Side-chain substitutions in a minibinder against archaeal CGI-121

The binder covers a largely helical surface of the archaeal kinase binding protein CGI-121, where exposed nonpolar side chains lie beside several glutamates. All structures and binding effects described here come from modelling, and experiments might give different results.

Target sequence: MMIKAYRCDLPVNKDILEKYPGIQVVDSSLLFGLEHIMLAIEKAEYAFESGCNTSANIFVEVLLWASAQRQIKHALEMYGLNGSQDVVVFGAEIPPGFSDAHGMREVEIVLDESRINVLKCAFSITDAELGVVPGRVADALRELICERISLGAVQ

Starting binder, 63 residues: NIKEEFEKLIEKLPDDDREYLRRRFDYYFEDRNKDGSFTSETIKIFVEKMLDFLEFRRRYLLR

A model of the two together, with the target as the first chain:
């Protein structure tokens, strides 16, 4: 499984997915990093193997797990392409030349103060909750998001 | 009592894992148990999912 983050020269919408059935492209604004999608993929694949998947579409199931939401609608609101210029692409193989063809530059997702703040809101993580996890705020946030993803159905 | 069921499920885990799970159990279940909606099966699922998370954390977040 290949996972890459890109910055796009032009806004990207869902229609790009019609040309590439073997990959998924998602808005990366509410991802803490590639590990966020890596965990969601693991959970989605296990759900399919176990017959416990909520969606018949594996890519939608990944977004549901990544969001830690109970409803597919909310997951699609968080990660669906909508004029997006910061994206994550994943699949078994990203076609050679894909990034050049679409004006995309590979980047790293930086968990800066702005992204920390939007992720706290999106995952309902309070400062009190962050304060009980030792270490830097960015590290604590990554752990708590992964915990929420892992707990899924208990929420 | 769900706290007794929880402690039984984690009793053989390493000390660090047990301590982590106790804090997260208190966070998720302490106030929500008041309506009696949590069962032994709910607690078992919680522990299983938290163990999966702790494995992911050890592999990818703490190294």

In the starting complex, binder helix 2 makes mainly polar contacts: Arg24 forms salt bridges with target Glu129 and Glu147, Tyr20 and Tyr28 hydrogen-bond to Glu147, and Tyr27 hydrogen-bonds to Glu129. Binder helix 3 lays mostly nonpolar side chains along the target, from Val154 and Leu151 past Cys146 to Leu39 and Met38. Every substitution is in the binder, and each mutant is compared with its parent, the best design up to that point.

The first mutant combines R24V, K44E and R57K, and its predicted binding is much weaker. No reliable complex emerges, so the new contacts are unknown. The substitutions remove the arginines that pair with target Glu129, Glu147 and Glu143, and reverse a charge outside the interface. Losing positive charge opposite an acidic surface is a plausible cause.

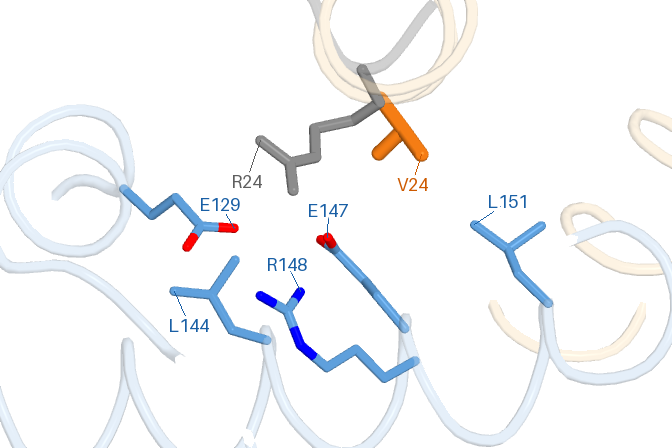
R24V near target Glu129, Glu147 and Arg148, with the old side chain in gray, the new one in orange and target residues in blue. Only one of the repeated predictions is pictured each time, with dashes for its possible hydrogen bonds; the description keeps to bonds found in a majority of the models.

With R24V, Y27R and K49V, predicted binding is stronger. Val24 rests against target Glu147 and no longer places a positive charge near target Arg148. Arg27 forms a salt bridge with Glu147, replacing the tyrosine's hydrogen bond to Glu129. Val49 keeps the lysine's contacts with target Ser150, Leu151 and Val154, without bringing a charge to that mostly nonpolar patch. The individual contributions are unresolved, and all three substitutions pass into the new parent.

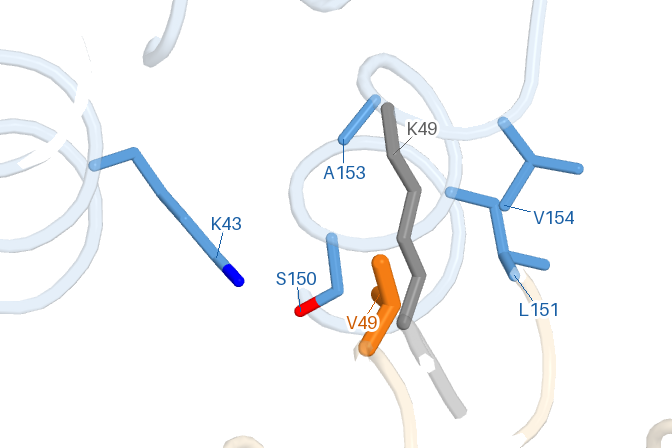
K49V beside target Ser150, Leu151 and Val154.

R23Y, I45W and V49L together weaken predicted binding greatly, and the model cannot place the binder with confidence. In the parent, Arg23 lies against target Pro134, while Ile45 and Val49 share target Val154. Larger side chains at both 45 and 49 may crowd that site.

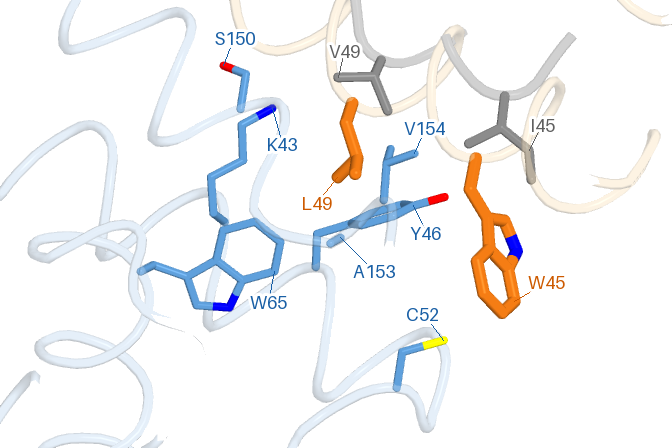
V49L and I45W near target Ser150, Ala153 and Val154.

Predicted binding is weaker for the mutant carrying Y20F, R32L and R57Y. Phe20 lacks the hydroxyl that bonded to target Glu147 and only grazes Glu143. Tyr57 still touches Glu143 but cannot form a salt bridge. These losses may outweigh any benefit from Leu32, which reaches target Leu151 and removes a positive charge near target Arg70.

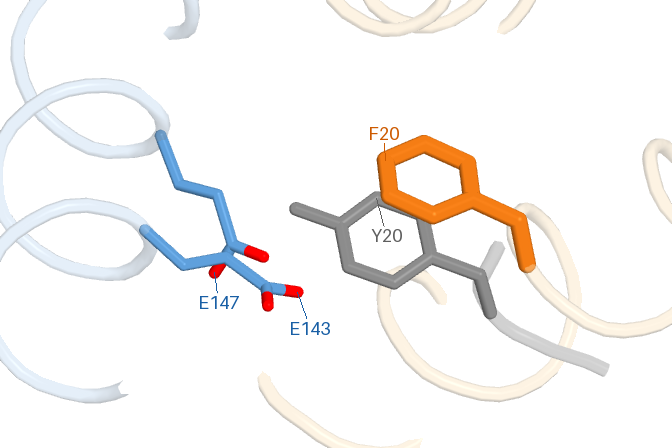
Y20F with target Glu143 and Glu147.

F53L alone leaves predicted binding about the same. Phe53 contacts target Cys146 and Ser150, whereas leucine contacts Cys146 and Glu147, and binder Arg57 and Leu61 lose some packing. An aliphatic side chain apparently serves about as well as a ring here. The parent is retained.

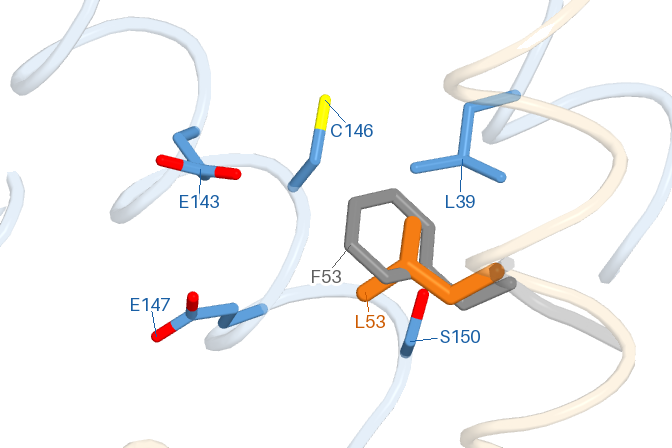
F53L among target Cys146, Glu147 and Ser150.

The combination of R23M, T42W and M50V gives much weaker predicted binding. Trp42 gains packing and a backbone hydrogen bond at target Val154, which threonine scarcely reached. However, Met23 gives up the contact with target Pro134, and the shorter Val50 hardly reaches target Leu151. The new contact at the edge seems unable to offset those losses.

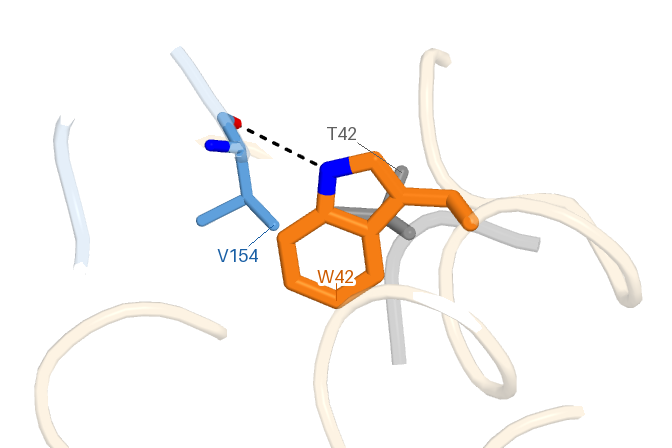
T42W next to target Val154.

For R27Y, K34E and V49K, predicted binding falls sharply. Tyr27 returns to target Glu129, abandoning the salt bridge with Glu147, and Lys49 touches target Leu151 and Val154 but not Ser150. Binder Ile45 and Phe46 also lose Val154, while loop position 34 stays clear of the target. The result suggests that Val24 depends on Arg27, Val49 or both, although the charge reversal at 34 could also matter.

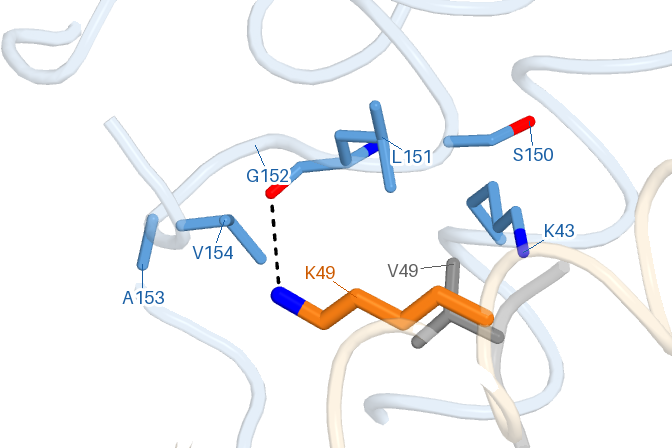
V49K near target Ser150, Leu151 and Val154.

The mutant with R32N, F46Y and M50W is also predicted to bind much more weakly, and its position on the target is uncertain. Phe46 and Met50 both cover target Leu151 in the parent. An added hydroxyl and a bulky indole may fit poorly there, whatever the effect of removing Arg32 from the vicinity of target Arg70.

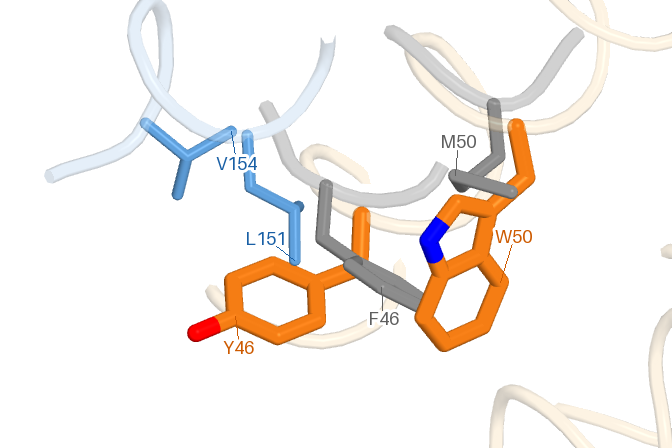
F46Y and M50W with target Leu151 and Val154.

The single substitution Y28W strengthens predicted binding. Tryptophan contacts target Leu151 and Val154, as the tyrosine does in the parent, and binder Tyr20 gains a contact with target Glu143. The larger ring probably covers the two nonpolar side chains more completely. This mutant becomes the parent.

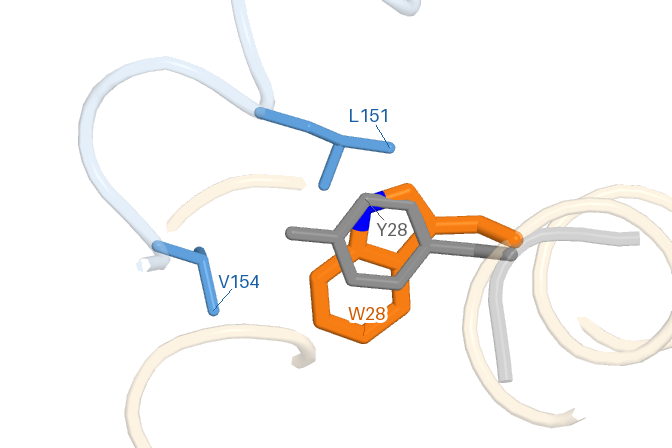
Y28W against target Leu151 and Val154.

R23V, F53L and R57Y produce no appreciable change in predicted binding. Val23 loses target Pro134, Leu53 keeps target Leu39 and Cys146, and Tyr57 trades the Glu143 salt bridge for contact with Cys146. A new salt bridge between binder Arg59 and target Glu42 may compensate. The parent is kept, but neither Arg23 nor Arg57 appears indispensable.

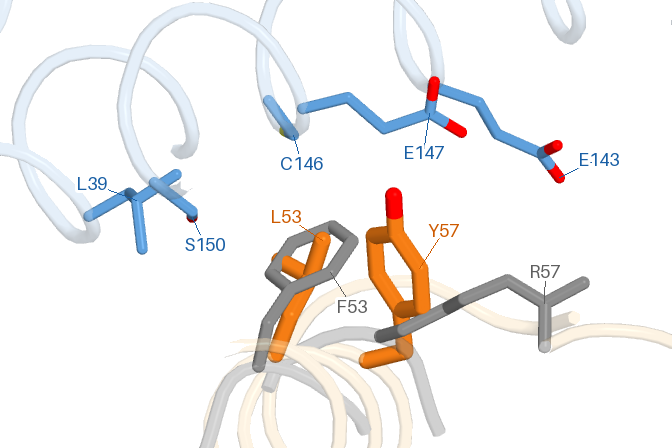
F53L and R57Y near target Leu39, Glu143 and Cys146.

Combining I45M, F53L and F56L makes predicted binding much weaker, with no dependable model of the complex. Because Leu53 is tolerated in earlier mutants, suspicion falls on the other two substitutions. Ile45 touches target Val154 in the parent, and Phe56 spans target Glu35, Met38, Leu39 and Glu42.

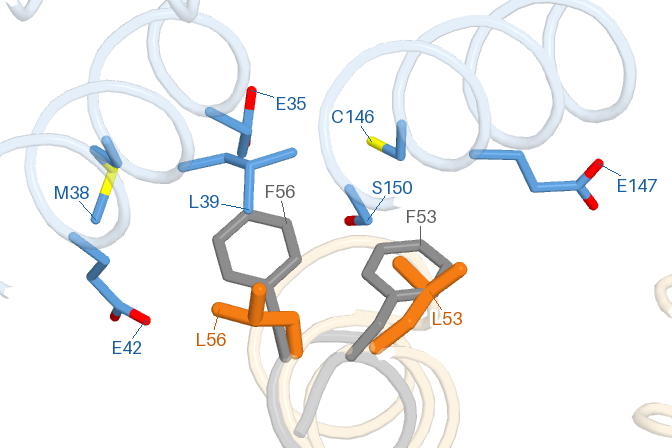
F56L and F53L near target Met38, Leu39 and Cys146.

F56M on its own causes a large drop in predicted binding, and again the binder has no well-defined placement. This isolates position 56. Methionine is nonpolar but narrow and flexible, so the site over target Met38 and Leu39 probably needs the broad, rigid face of a ring. The same reasoning would fit the preceding mutant with Leu56.

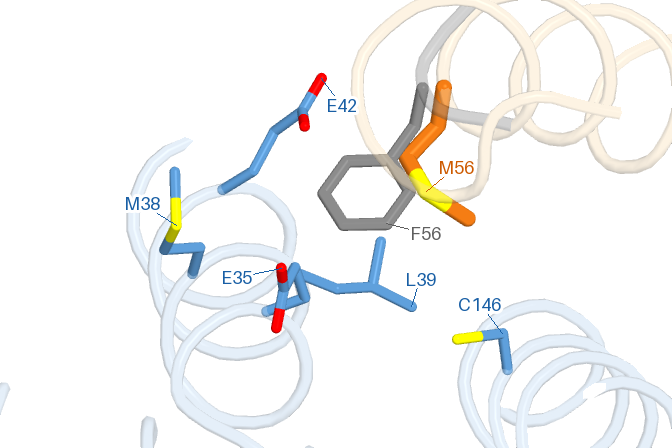
F56M beside target Glu35, Met38, Leu39 and Glu42.

With I45V, V49Y and L61M, the model predicts much weaker binding. Val45 nearly loses target Val154, and Tyr49 contacts Ala153 in place of Leu151. Met61 keeps target Cys146 and adds Phe32, Glu35 and Arg142, but binder Phe53 and Arg57 lose some packing. The tyrosine may be too large for its site, though no single substitution can be blamed.

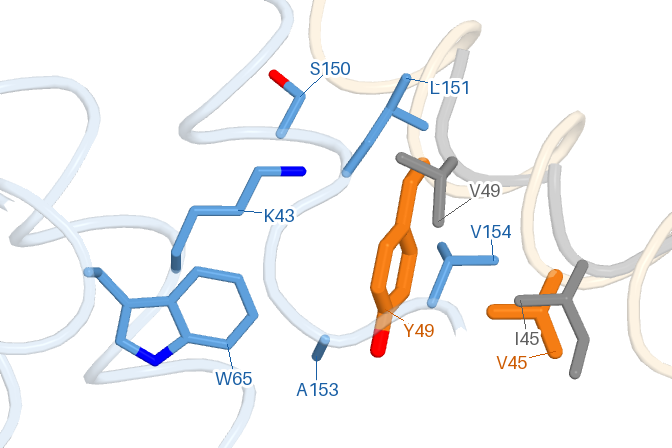
V49Y and I45V near target Ser150, Leu151, Ala153 and Val154.

Y20R, F46L and F53A weaken predicted binding. Arg20 forms a salt bridge with target Glu143 but gives up the hydrogen bond to Glu147, and binder Arg27 switches from Glu147 to Glu129. The smaller Leu46 only skims target Leu151 and Val154, and Ala53 loses Leu39 and Cys146. New charge pairs apparently do not make up for the thinner packing and the loss of partners for Glu147.

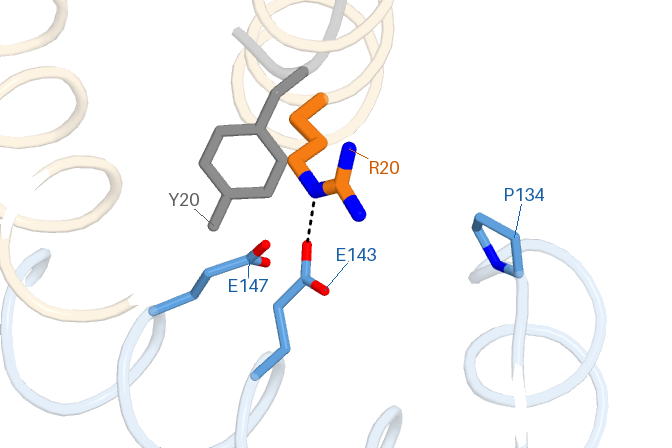
Y20R with target Pro134, Glu143 and Glu147.

Predicted binding is weaker with L61Y alone. Leucine sits against target Cys146, whereas tyrosine makes no lasting contact, and binder Tyr20, Phe53 and Arg57 each lose some packing. Although binder Arg59 gains a salt bridge with target Glu42, the ring seems a poor fit where the leucine was.

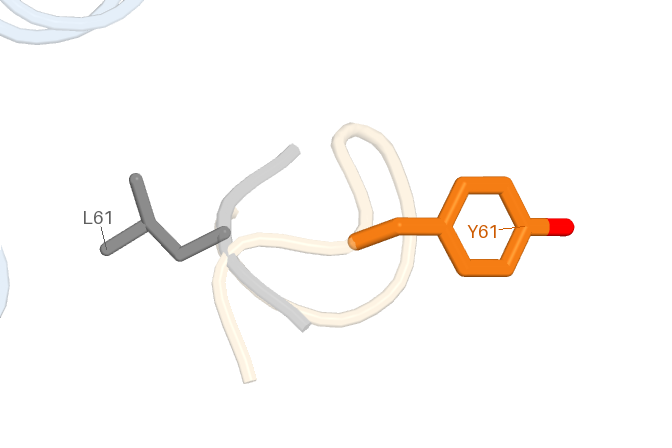
L61Y, with the old binder overlaid on the new pose and no target residue near enough to be drawn.

V24K makes predicted binding much weaker. Lys24 keeps the valine's contact with target Glu147 and adds a salt bridge to it, but binder Arg27 loses its own bridge and Tyr20 moves its hydrogen bond to Glu143. The lysine probably competes for a carboxylate that already has two partners, so its salt bridge displaces existing interactions.

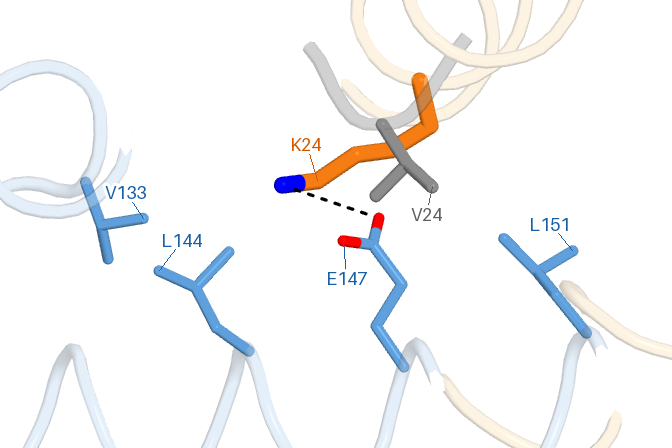
V24K near target Leu144, Glu147 and Leu151.

The mutant carrying K44R, E55P and L62D has stronger predicted binding. None of the three new side chains holds a contact with the target, and Leu62 had only brushed target Glu143. Binder Arg63, however, now forms a salt bridge with Glu143 and a hydrogen bond to the backbone of target Pro134. The substitutions may reposition the binder's tail, but the contacts do not show which is responsible. All three are carried forward.

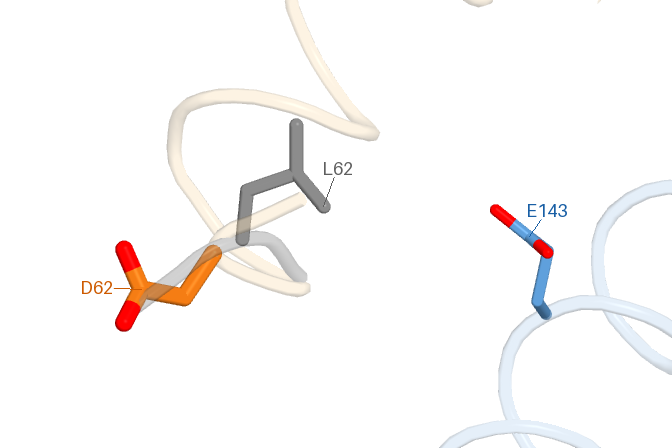
L62D near target Glu143.

T42E, R57K and R63Q give weaker predicted binding. Gln63 loses the arginine's contacts with target Pro134 and Glu143, and Lys57 hardly reaches Glu143, so both salt bridges to that residue disappear. Glu42 in the binder stays off the target, and binder Trp28, Ile45 and Val49 lose target Val154. Either set of losses could account for the decline.

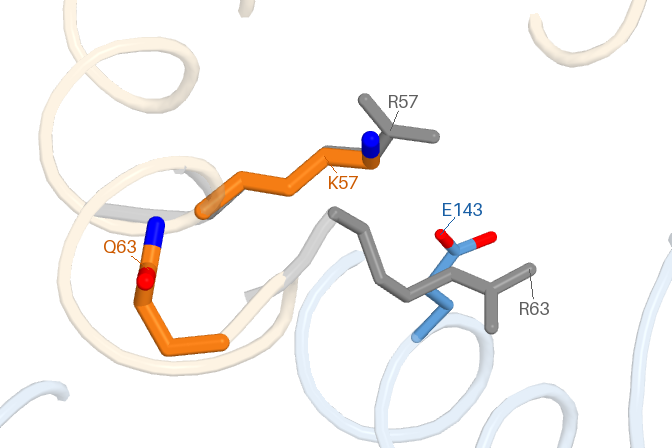
R63Q and R57K with target Glu143, the old binder overlaid on the new pose.

The best design overall carries R24V, Y27R, Y28W, K44R, K49V, E55P and L62D. Its predicted binding is much stronger than that of the starting binder, and its interface is modelled with confidence.

Final sequence: NIKEEFEKLIEKLPDDDREYLRRVFDRWFEDRNKDGSFTSETIRIFVEVMLDFLPFRRRYLDR

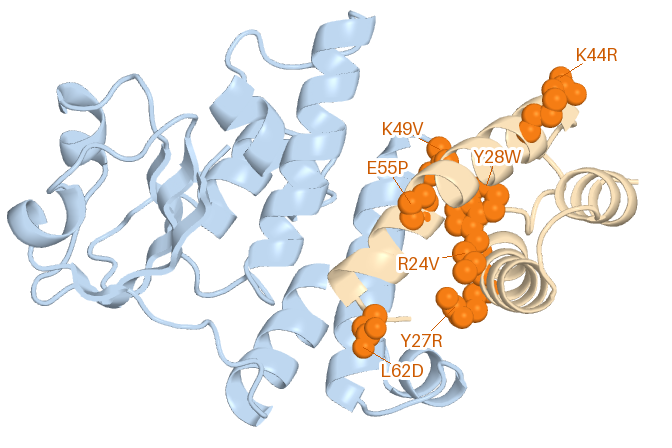
The whole final complex, with the target in pale blue, the binder in pale orange and side chains that differ from the start as orange spheres.

The predictions favor a binder that covers this target's nonpolar side chains closely and supplies well-placed partners for its glutamates. Target Leu151 and Val154 are best covered by tryptophan at binder position 28, together with Ile45, Phe46, the compact Val49 and Met50. Target Met38 and Leu39 call for phenylalanine at 56. Near target Cys146, position 53 accepts phenylalanine or leucine, and leucine is preferred to tyrosine at 61. Target Glu147 is best served by Tyr20 and Arg27, with a small nonpolar residue at 24, while Glu143 pairs with Arg57 and Arg63, of which Arg57 can be replaced in at least one setting.

The clearest substitutions to avoid are methionine at 56, lysine at 24 beside Arg27, and tyrosine at 61. With less certainty, because they occur only in combinations, the predictions also disfavor resizing the side chains at 45, 46, 49 and 50, using alanine at 53, and removing both arginine partners of target Glu143.